# Side-chain changes in a minibinder against a Bradyrhizobium DUF1330 protein

The target is a DUF1330 domain-containing protein from Bradyrhizobium: MFVDIDNASLAMAGSSLPGDQPIFMINLLRYRNEALYRDKSELPACSGREAYFTRYVPAFRKIATPQGVRPTWLGSVGALLVAAQGEAWHDAAIVRYPDFATFRAIVLSSDYRREAEPHRLAALADWRLIATTEVQVPADLQPRA

The starting design is a 75-residue minibinder: SGRPLFHLRSPQEFLEILWDIILQINASDEIAETSGDGRERREARRRIRRLKRLRLQLYRDYEAWLEEEARRARQ

Modelled complex:
């Protein structure tokens, strides 16, 4: 189970990614059946997925939207065709950041750690977070508009 | 979904509507915190409560839509 962002990984990624290009952050999400808060919570009980979309996402958006962050895609996982034994995911999402420095500043901020992070940790049983940069597809391989 | 308020056609549509509702809540929250008019602050707080209920209903409709899509895929 991997649900935490590690400071050393943030530093390494910062040195290996272009500093002035948008980052398309790929998320694989597996929700807890019931949201589980590390500290006692007086919030109503709910599923991990409900906590994610109705608590985490609102808190994240409040912090992230002024910084130019936008979700670009959300998919519901229907099948894992090639994966490790026992691997399971519920949703996949792509979130666009203006650059990696913006992502790092958000997740290290006191507002994120206080207002958003507890809900993410309560919601997710497992998580993958993969930073990518967009590769231009040649025009002759794109569908007509 | 027997009584959807939102007629969702895709996860992207859910996400766009969710993002818009959150934006409206944030705008109303600004008014509730900063307006010098008590009547305006009270109205903003009522609007926030309505929008939070709408956000939960949107999520419920999305859950139901996902379940229906899964049922169709199995037939």
């Amino acid at each position: 189970m991997f649900v935490d962002i590690d400071n050393a990984s943030l530093a390494m990624a910062g040195s290996s990614l272009p500093g002035d290009q948008p980052i398309f952050m790929i998320n694989l999400l597996r929700y807890r059946n019931e949201a589980l808060y590390r500290d006692k919570s007086e919030l109503p009980a709910c599923s991990g997925r409900e906590a994610y979309f109705t608590r985490y996402v609102p808190a994240f958006r409040k912090i992230a939207t002024p910084q130019g962050v936008r979700p670009t895609w959300l998919g519901s996982v229907g099948a894992l065709l090639v994966a490790a034994q026992g691997e399971a995911w519920h949703d996949a999402a792509i979130v666009r950041y203006p650059d990696f420095a913006t992502f790092r500043a958000i997740v290290l901020s006191s507002d994120y750690r206080r207002e958003a992070e507890p809900h993410r940790l309560a919601a997710l049983a497992d998580w993958r977070l993969i930073a990518t940069t967009e590769v231009q597809v040649p025009a002759d391989l794109q569908p007509r508009a | 979904s027997g009584r959807p308020l939102f007629h969702l056609r895709s996860p992207q549509e859910f996400l766009e509507i969710l993002w818009d509702i959150i934006l409206q809540i944030n705008a109303s929250d600004e008014i509730a915190e900063t307006s010098g008019d008590g009547r305006e602050r009270r109205e903003a707080r009522r609007r926030i409560r309505r929008l939070k209920r709408l956000r939960l209903q949107l999520y419920r409709d999305y859950e139901a839509w996902l379940e229906e899509e899964a049922r169709r895929a199995r037939q």

The target site spans a helical stretch, from Arg49 to Thr65, and a strand that includes Pro71, Trp73 and Leu74. Target Phe53, Val57, Pro58, Pro71 and Leu74 offer nonpolar surface, while Arg49, Glu50, Arg61 and Lys62 supply charges. The binder faces the site with two helices: helix 1 reaches both the strand and the helical stretch, and helix 2 lies mainly against the latter.

All structures and binding effects described here are computed predictions, with none measured.

## 1. Tyr62→Phe

Binder Tyr62, on helix 2, only grazes target Leu74. With Phe in its place, the design is expected to be a weaker binder, and the starting design remains the current lead. The mutant has no reliably modelled binding position. The missing hydroxyl may matter, but the contacts do not show why.

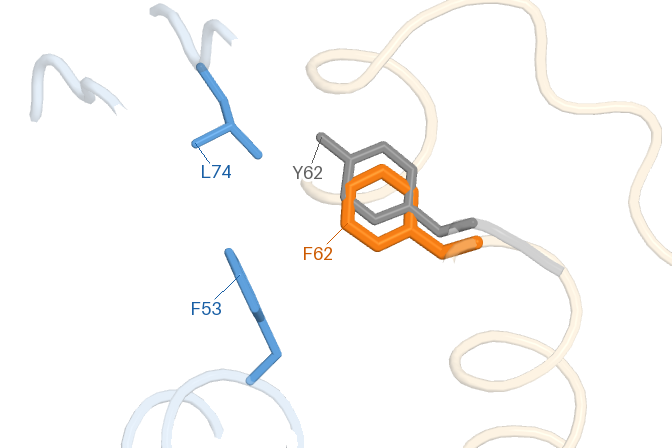
Binder Tyr62→Phe near target Phe53 and Leu74, with the old side chain in gray, the new one in orange and target residues in blue. Dashes in these pictures mark polar contacts in a single prediction; only those that persist from model to model count as bonds in the text.

## 2. Phe14→Asn

On helix 1, binder Phe14 rests against target Phe53 and Leu74. The Asn mutant is far less likely to bind, by the model, and is set aside. No dependable complex emerges, probably because a small polar amide is a poor substitute for an aromatic ring against two hydrophobic side chains.

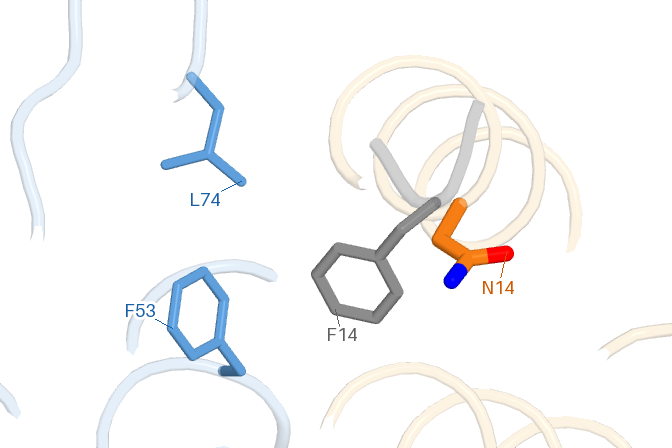
Binder Phe14→Asn beside target Phe53 and Leu74.

## 3. Leu56→Arg

Binder Leu56, on helix 2, makes marginal contact with target Glu50. Arg leaves predicted binding about the same, so the current lead stands. Although it could pair with the glutamate, the new side chain forms no consistent contact. An opposite charge nearby does not guarantee a salt bridge.

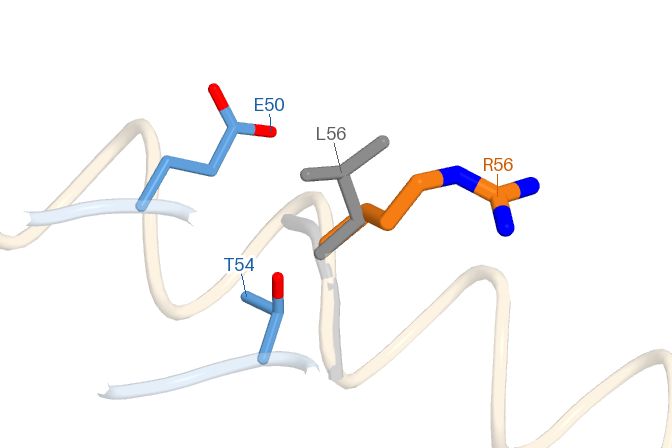
Binder Leu56→Arg with target Glu50 and Thr54.

## 4. Asn26→Asp

Binder Asn26, on helix 1, just brushes target Lys62. The Asp mutant is expected to be a stronger binder and becomes the current lead.

Asp26 forms a salt bridge with target Arg61, so the likely benefit is a complementary charge in a side chain of similar size. Elsewhere, binder Leu23 meets target Arg61, binder Leu56 meets target Glu50, and binder Arg55 hydrogen-bonds to the backbone of target Thr54. Binder Trp19 loses its backbone hydrogen bond to Arg61.

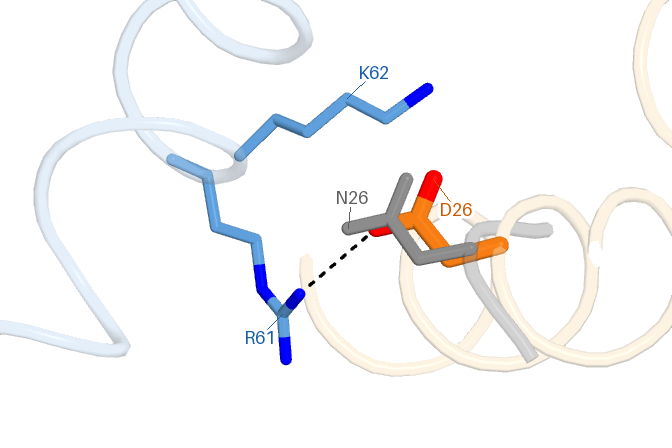
Binder Asn26→Asp near target Arg61 and Lys62.

## 5. Phe14→Leu, Leu18→Phe and Ile22→Val

All three mutations fall on helix 1. Binder Phe14 contacts target Phe53 and Leu74, binder Leu18 skims target Phe53 and Val57, and binder Ile22 sits against target Val57, Pro58 and Arg61.

By the model, this mutant is much less likely to bind, and it is dropped. Its placement on the target is uncertain. The new residues are all hydrophobic, which suggests that shape matters too, though no single mutation can be blamed.

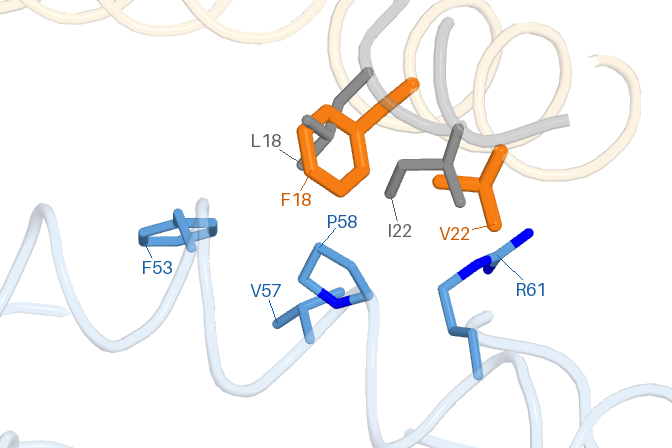
Binder Leu18→Phe and Ile22→Val with target Phe53, Val57, Pro58 and Arg61.

## 6. Arg55→Ala

From helix 2, binder Arg55 lies against target Pro58 and hydrogen-bonds to the backbone of target Thr54. A weaker binder is expected with Ala, so the current lead keeps Arg. Ala55 makes no lasting contact, and binder Leu56 leaves target Glu50. A methyl group is probably too short to reach the target from here.

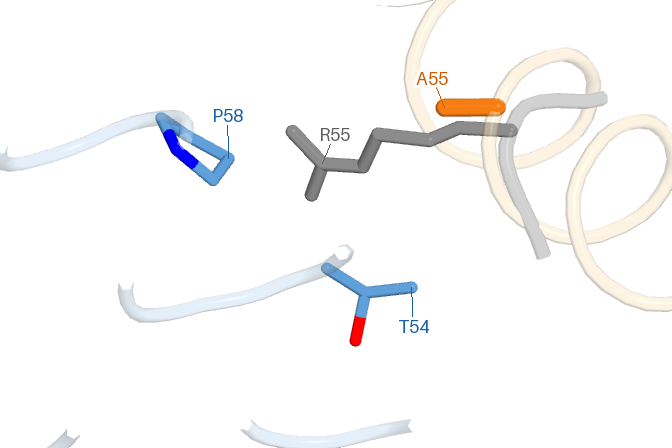
Binder Arg55→Ala beside target Thr54 and Pro58.

## 7. Leu23→Gly

Binder Leu23, on helix 1, leans on target Arg61. The Gly mutant is far more likely to bind, by the model, and takes over as the current lead.

Gly23 hardly reaches Arg61, but the backbone hydrogen bond from binder Trp19 to that residue returns, while binder Leu56 loses target Glu50. Glycine usually costs helix stability. Here, removing the side chain may give Arg61 room to engage both Trp19 and Asp26 of the binder.

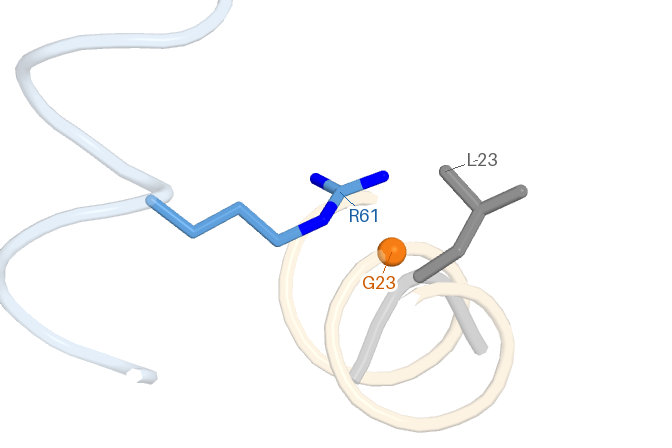
Binder Leu23→Gly next to target Arg61.

## 8. Trp19→Tyr

Binder Trp19, on helix 1, covers target Val57, Arg61 and Pro71 and makes the backbone hydrogen bond to Arg61. With Tyr, the design is about as likely to bind, by the model, and Trp stays. Tyr19 preserves all of these interactions, so a smaller aromatic ring appears sufficient.

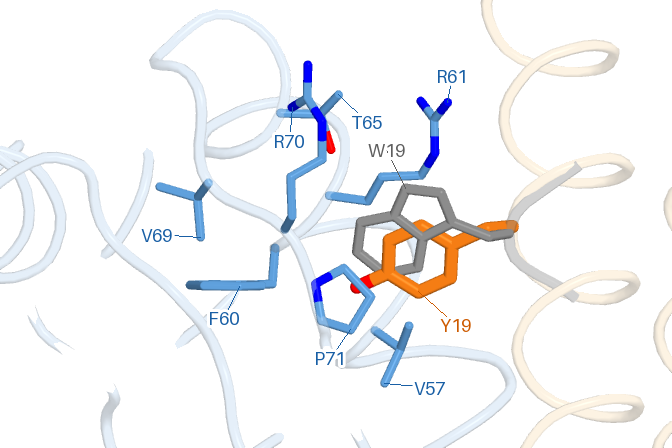
Binder Trp19→Tyr among target residues including Val57, Arg61, Thr65 and Pro71.

## 9. Leu15→Val

Binder Leu15, on helix 1, meets the target strand at Pro71 and Leu74. The Val mutant is expected to be a weaker binder and is not kept. Val15 holds on to Leu74 but loses Pro71. Its shorter reach is a likely cause, and its β-branched shape also suits a helix less well.

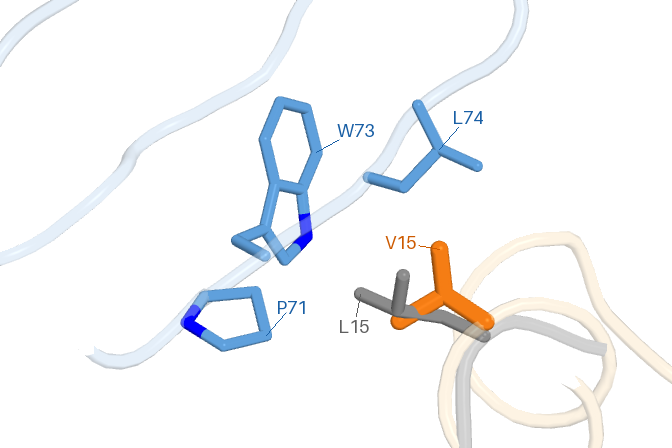
Binder Leu15→Val with target Pro71, Trp73 and Leu74.

## 10. Glu63→Ile

Binder Glu63, on helix 2, has only a glancing contact with target Ser47. Predicted binding is essentially unchanged with Ile, and the current lead holds. Ile63 settles against target Arg49, but binder Leu18 loses contact with target Phe53, and binder Arg60 loses its salt bridge to target Glu50. The gain and losses may cancel.

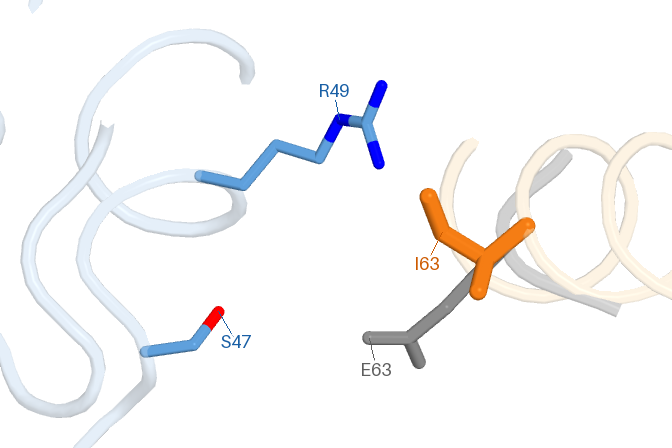
Binder Glu63→Ile near target Ser47 and Arg49.

## 11. Leu15→Met, Arg55→Met and Tyr59→Phe

In the current lead, binder Leu15 contacts target Pro71 and Leu74, and binder Arg55 contacts target Pro58. Binder Tyr59, on helix 2, nestles among target Arg49, Glu50, Phe53 and Thr54, with a hydrogen bond to the Glu50 backbone.

Together, the mutations are expected to give a stronger binder, and all three are carried forward. Met15 keeps both strand contacts, Met55 shifts to target Thr54, and binder Leu56 also gains Thr54. Phe59 retains the ring's neighbours without the hydrogen bond. A better nonpolar fit around Thr54 may contribute, but the share of each mutation is unknown.

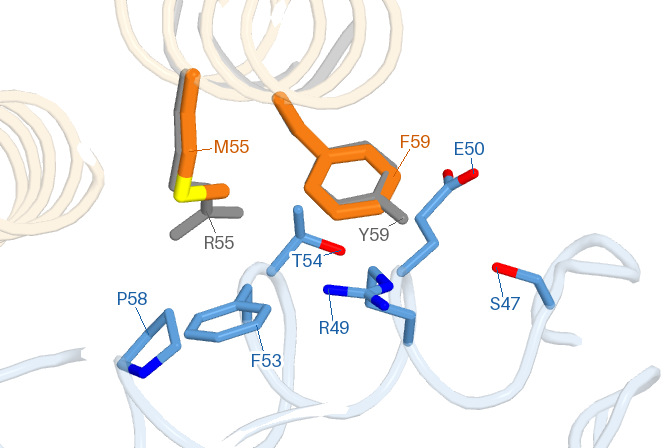
Binder Tyr59→Phe and Arg55→Met with target Ser47, Arg49, Glu50, Phe53, Thr54 and Pro58.

## 12. Ile22→Tyr

Binder Ile22 faces the target helix at Val57, Pro58 and Arg61. The model finds the Tyr mutant about equally likely to bind, so Ile remains. Tyr22 keeps those contacts and adds a hydrogen bond to the backbone of target Phe53, while binder Leu56 loses target Thr54. There seems to be room for a ring, but the new bond may only offset the lost contact.

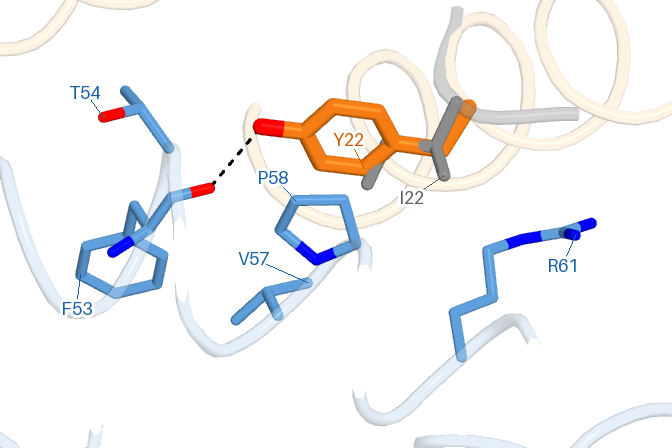
Binder Ile22→Tyr with target Phe53, Thr54, Val57, Pro58 and Arg61.

## 13. Pro11→Thr, Trp19→Asp and Tyr62→Leu

Binder Pro11, early in helix 1, rests on target Leu74 and Gly75. Binder Trp19 spans target Val57, Arg61 and Pro71, and binder Tyr62 lightly touches target Leu74 and Asp91.

This combination is expected to be a far weaker binder and is discarded. The model cannot place it with confidence. Putting a carboxylate against nonpolar Val57 and Pro71 is a plausible cost, although the other two mutations may also contribute.

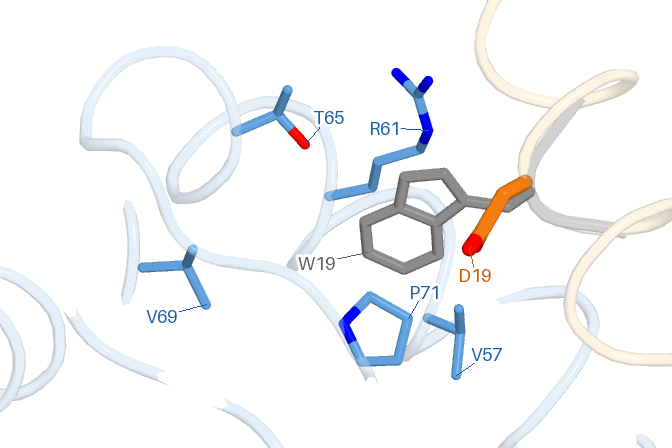
Binder Trp19→Asp, laid onto the current lead's pose, with target Val57, Arg61, Thr65, Val69 and Pro71.

## 14. Phe14→Met, Ile22→Met and Phe59→His

Binder Phe14 touches target Phe53 and Leu74, and binder Ile22 touches target Val57, Pro58 and Arg61. Binder Phe59 lies among target Arg49, Glu50, Phe53 and Thr54.

Binding becomes much less likely, by the model, and the current lead is unchanged. There is no trustworthy pose to inspect. Replacing both phenyl rings that meet target Phe53 may undo the nonpolar packing there, but the three effects cannot be separated.

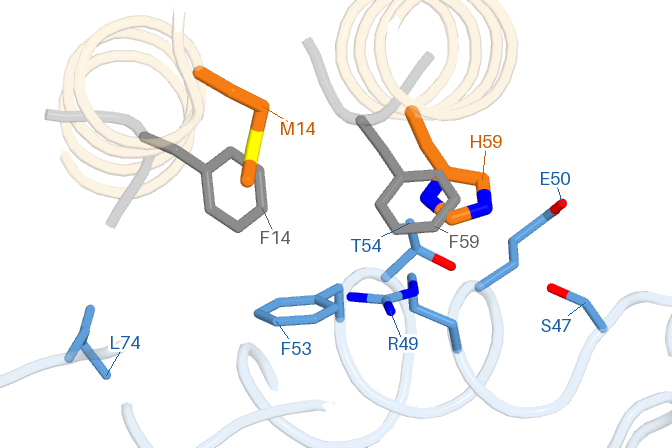
Binder Phe59→His and Phe14→Met with target Ser47, Arg49, Glu50, Phe53, Thr54 and Leu74.

## 15. Phe14→Asn

The mutation from mutant 2 now goes into the current lead, where binder Phe14 still meets target Phe53 and Leu74. Again a far weaker binder is expected, and Phe stays. The complex is once more poorly defined, suggesting that the gains elsewhere cannot make up for a polar residue on this patch.

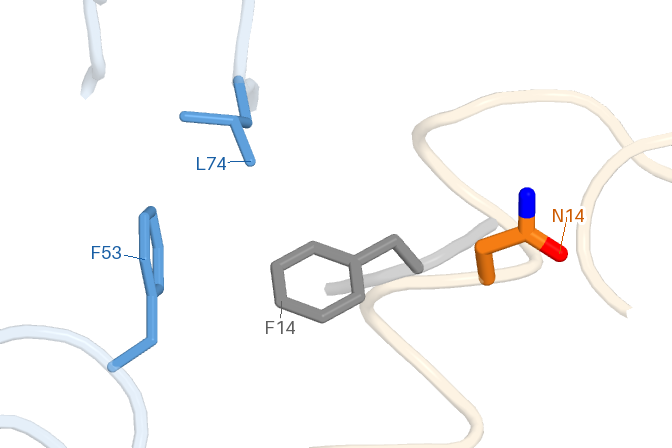
Binder Phe14→Asn, laid onto the current lead's pose, beside target Phe53 and Leu74.

## 16. Trp19→Leu

Binder Trp19 contacts target Val57, Arg61 and Pro71, with its backbone hydrogen bond to Arg61. The Leu mutant is expected to bind about as well and is not adopted.

Leu19 keeps Arg61 and Pro71 but gives up Val57 and the hydrogen bond. Binder Asp26 loses its salt bridge to Arg61, while binder Leu56 gains target Glu50. An aromatic ring seems unnecessary here, though the contacts do not explain why these losses cost so little.

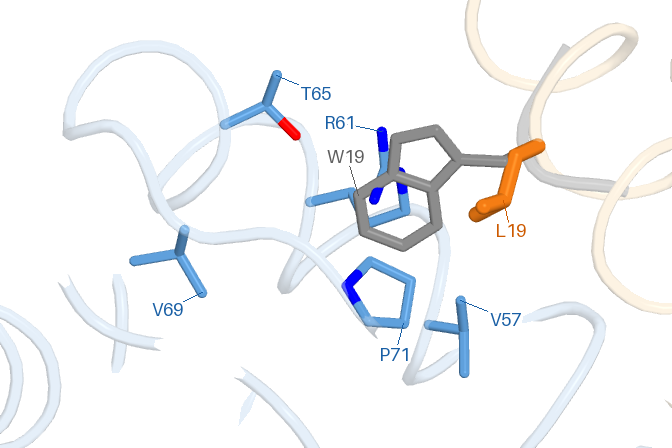
Binder Trp19→Leu with target Val57, Arg61, Thr65, Val69 and Pro71.

## The final design and what the target favors

The best design overall is mutant 11: SGRPLFHLRSPQEFMEILWDIIGQIDASDEIAETSGDGRERREARRRIRRLKRLMLQLFRDYEAWLEEEARRARQ

It carries Leu15→Met, Leu23→Gly, Asn26→Asp, Arg55→Met and Tyr59→Phe, and is expected to be a far stronger binder than the starting design. Its interface is modelled with confidence.

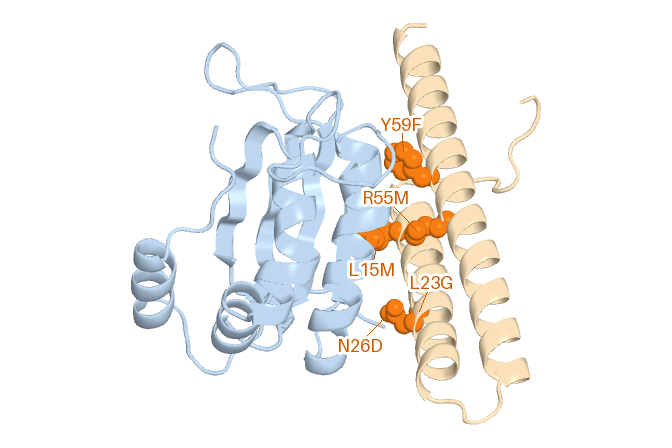
The whole final complex, with the target in pale blue, the binder in pale orange and side chains that differ from the start as orange spheres.

The predictions favor a hydrophobic binder face, with Phe14 against target Phe53 and Leu74. Binder position 15 suits Leu or Met, long enough to reach both target Pro71 and Leu74. Positions 19 and 22, which flank target Arg61, are more tolerant: Trp, Tyr or Leu serves at 19, and Ile or Tyr at 22. On helix 2, the favored design sets Phe59 against target Arg49, Glu50, Phe53 and Thr54, with a long side chain at position 55.

Near target Arg61, the predictions favor Asp at binder position 26 and Gly over Leu at 23. The final design also has salt bridges from binder Asp29 to target Lys62 and from binder Arg60 to target Glu50, plus a hydrogen bond from binder Gln12 to the target Leu74 backbone, though no mutant alters these three residues.

The binder changes disfavored by the model are Asn at 14, Val at 15, Ala at 55 and Phe at 62, along with the combined replacements that remove Phe14 or put Asp at 19. An added contact alone, as at binder positions 22 and 63, need not improve predicted binding.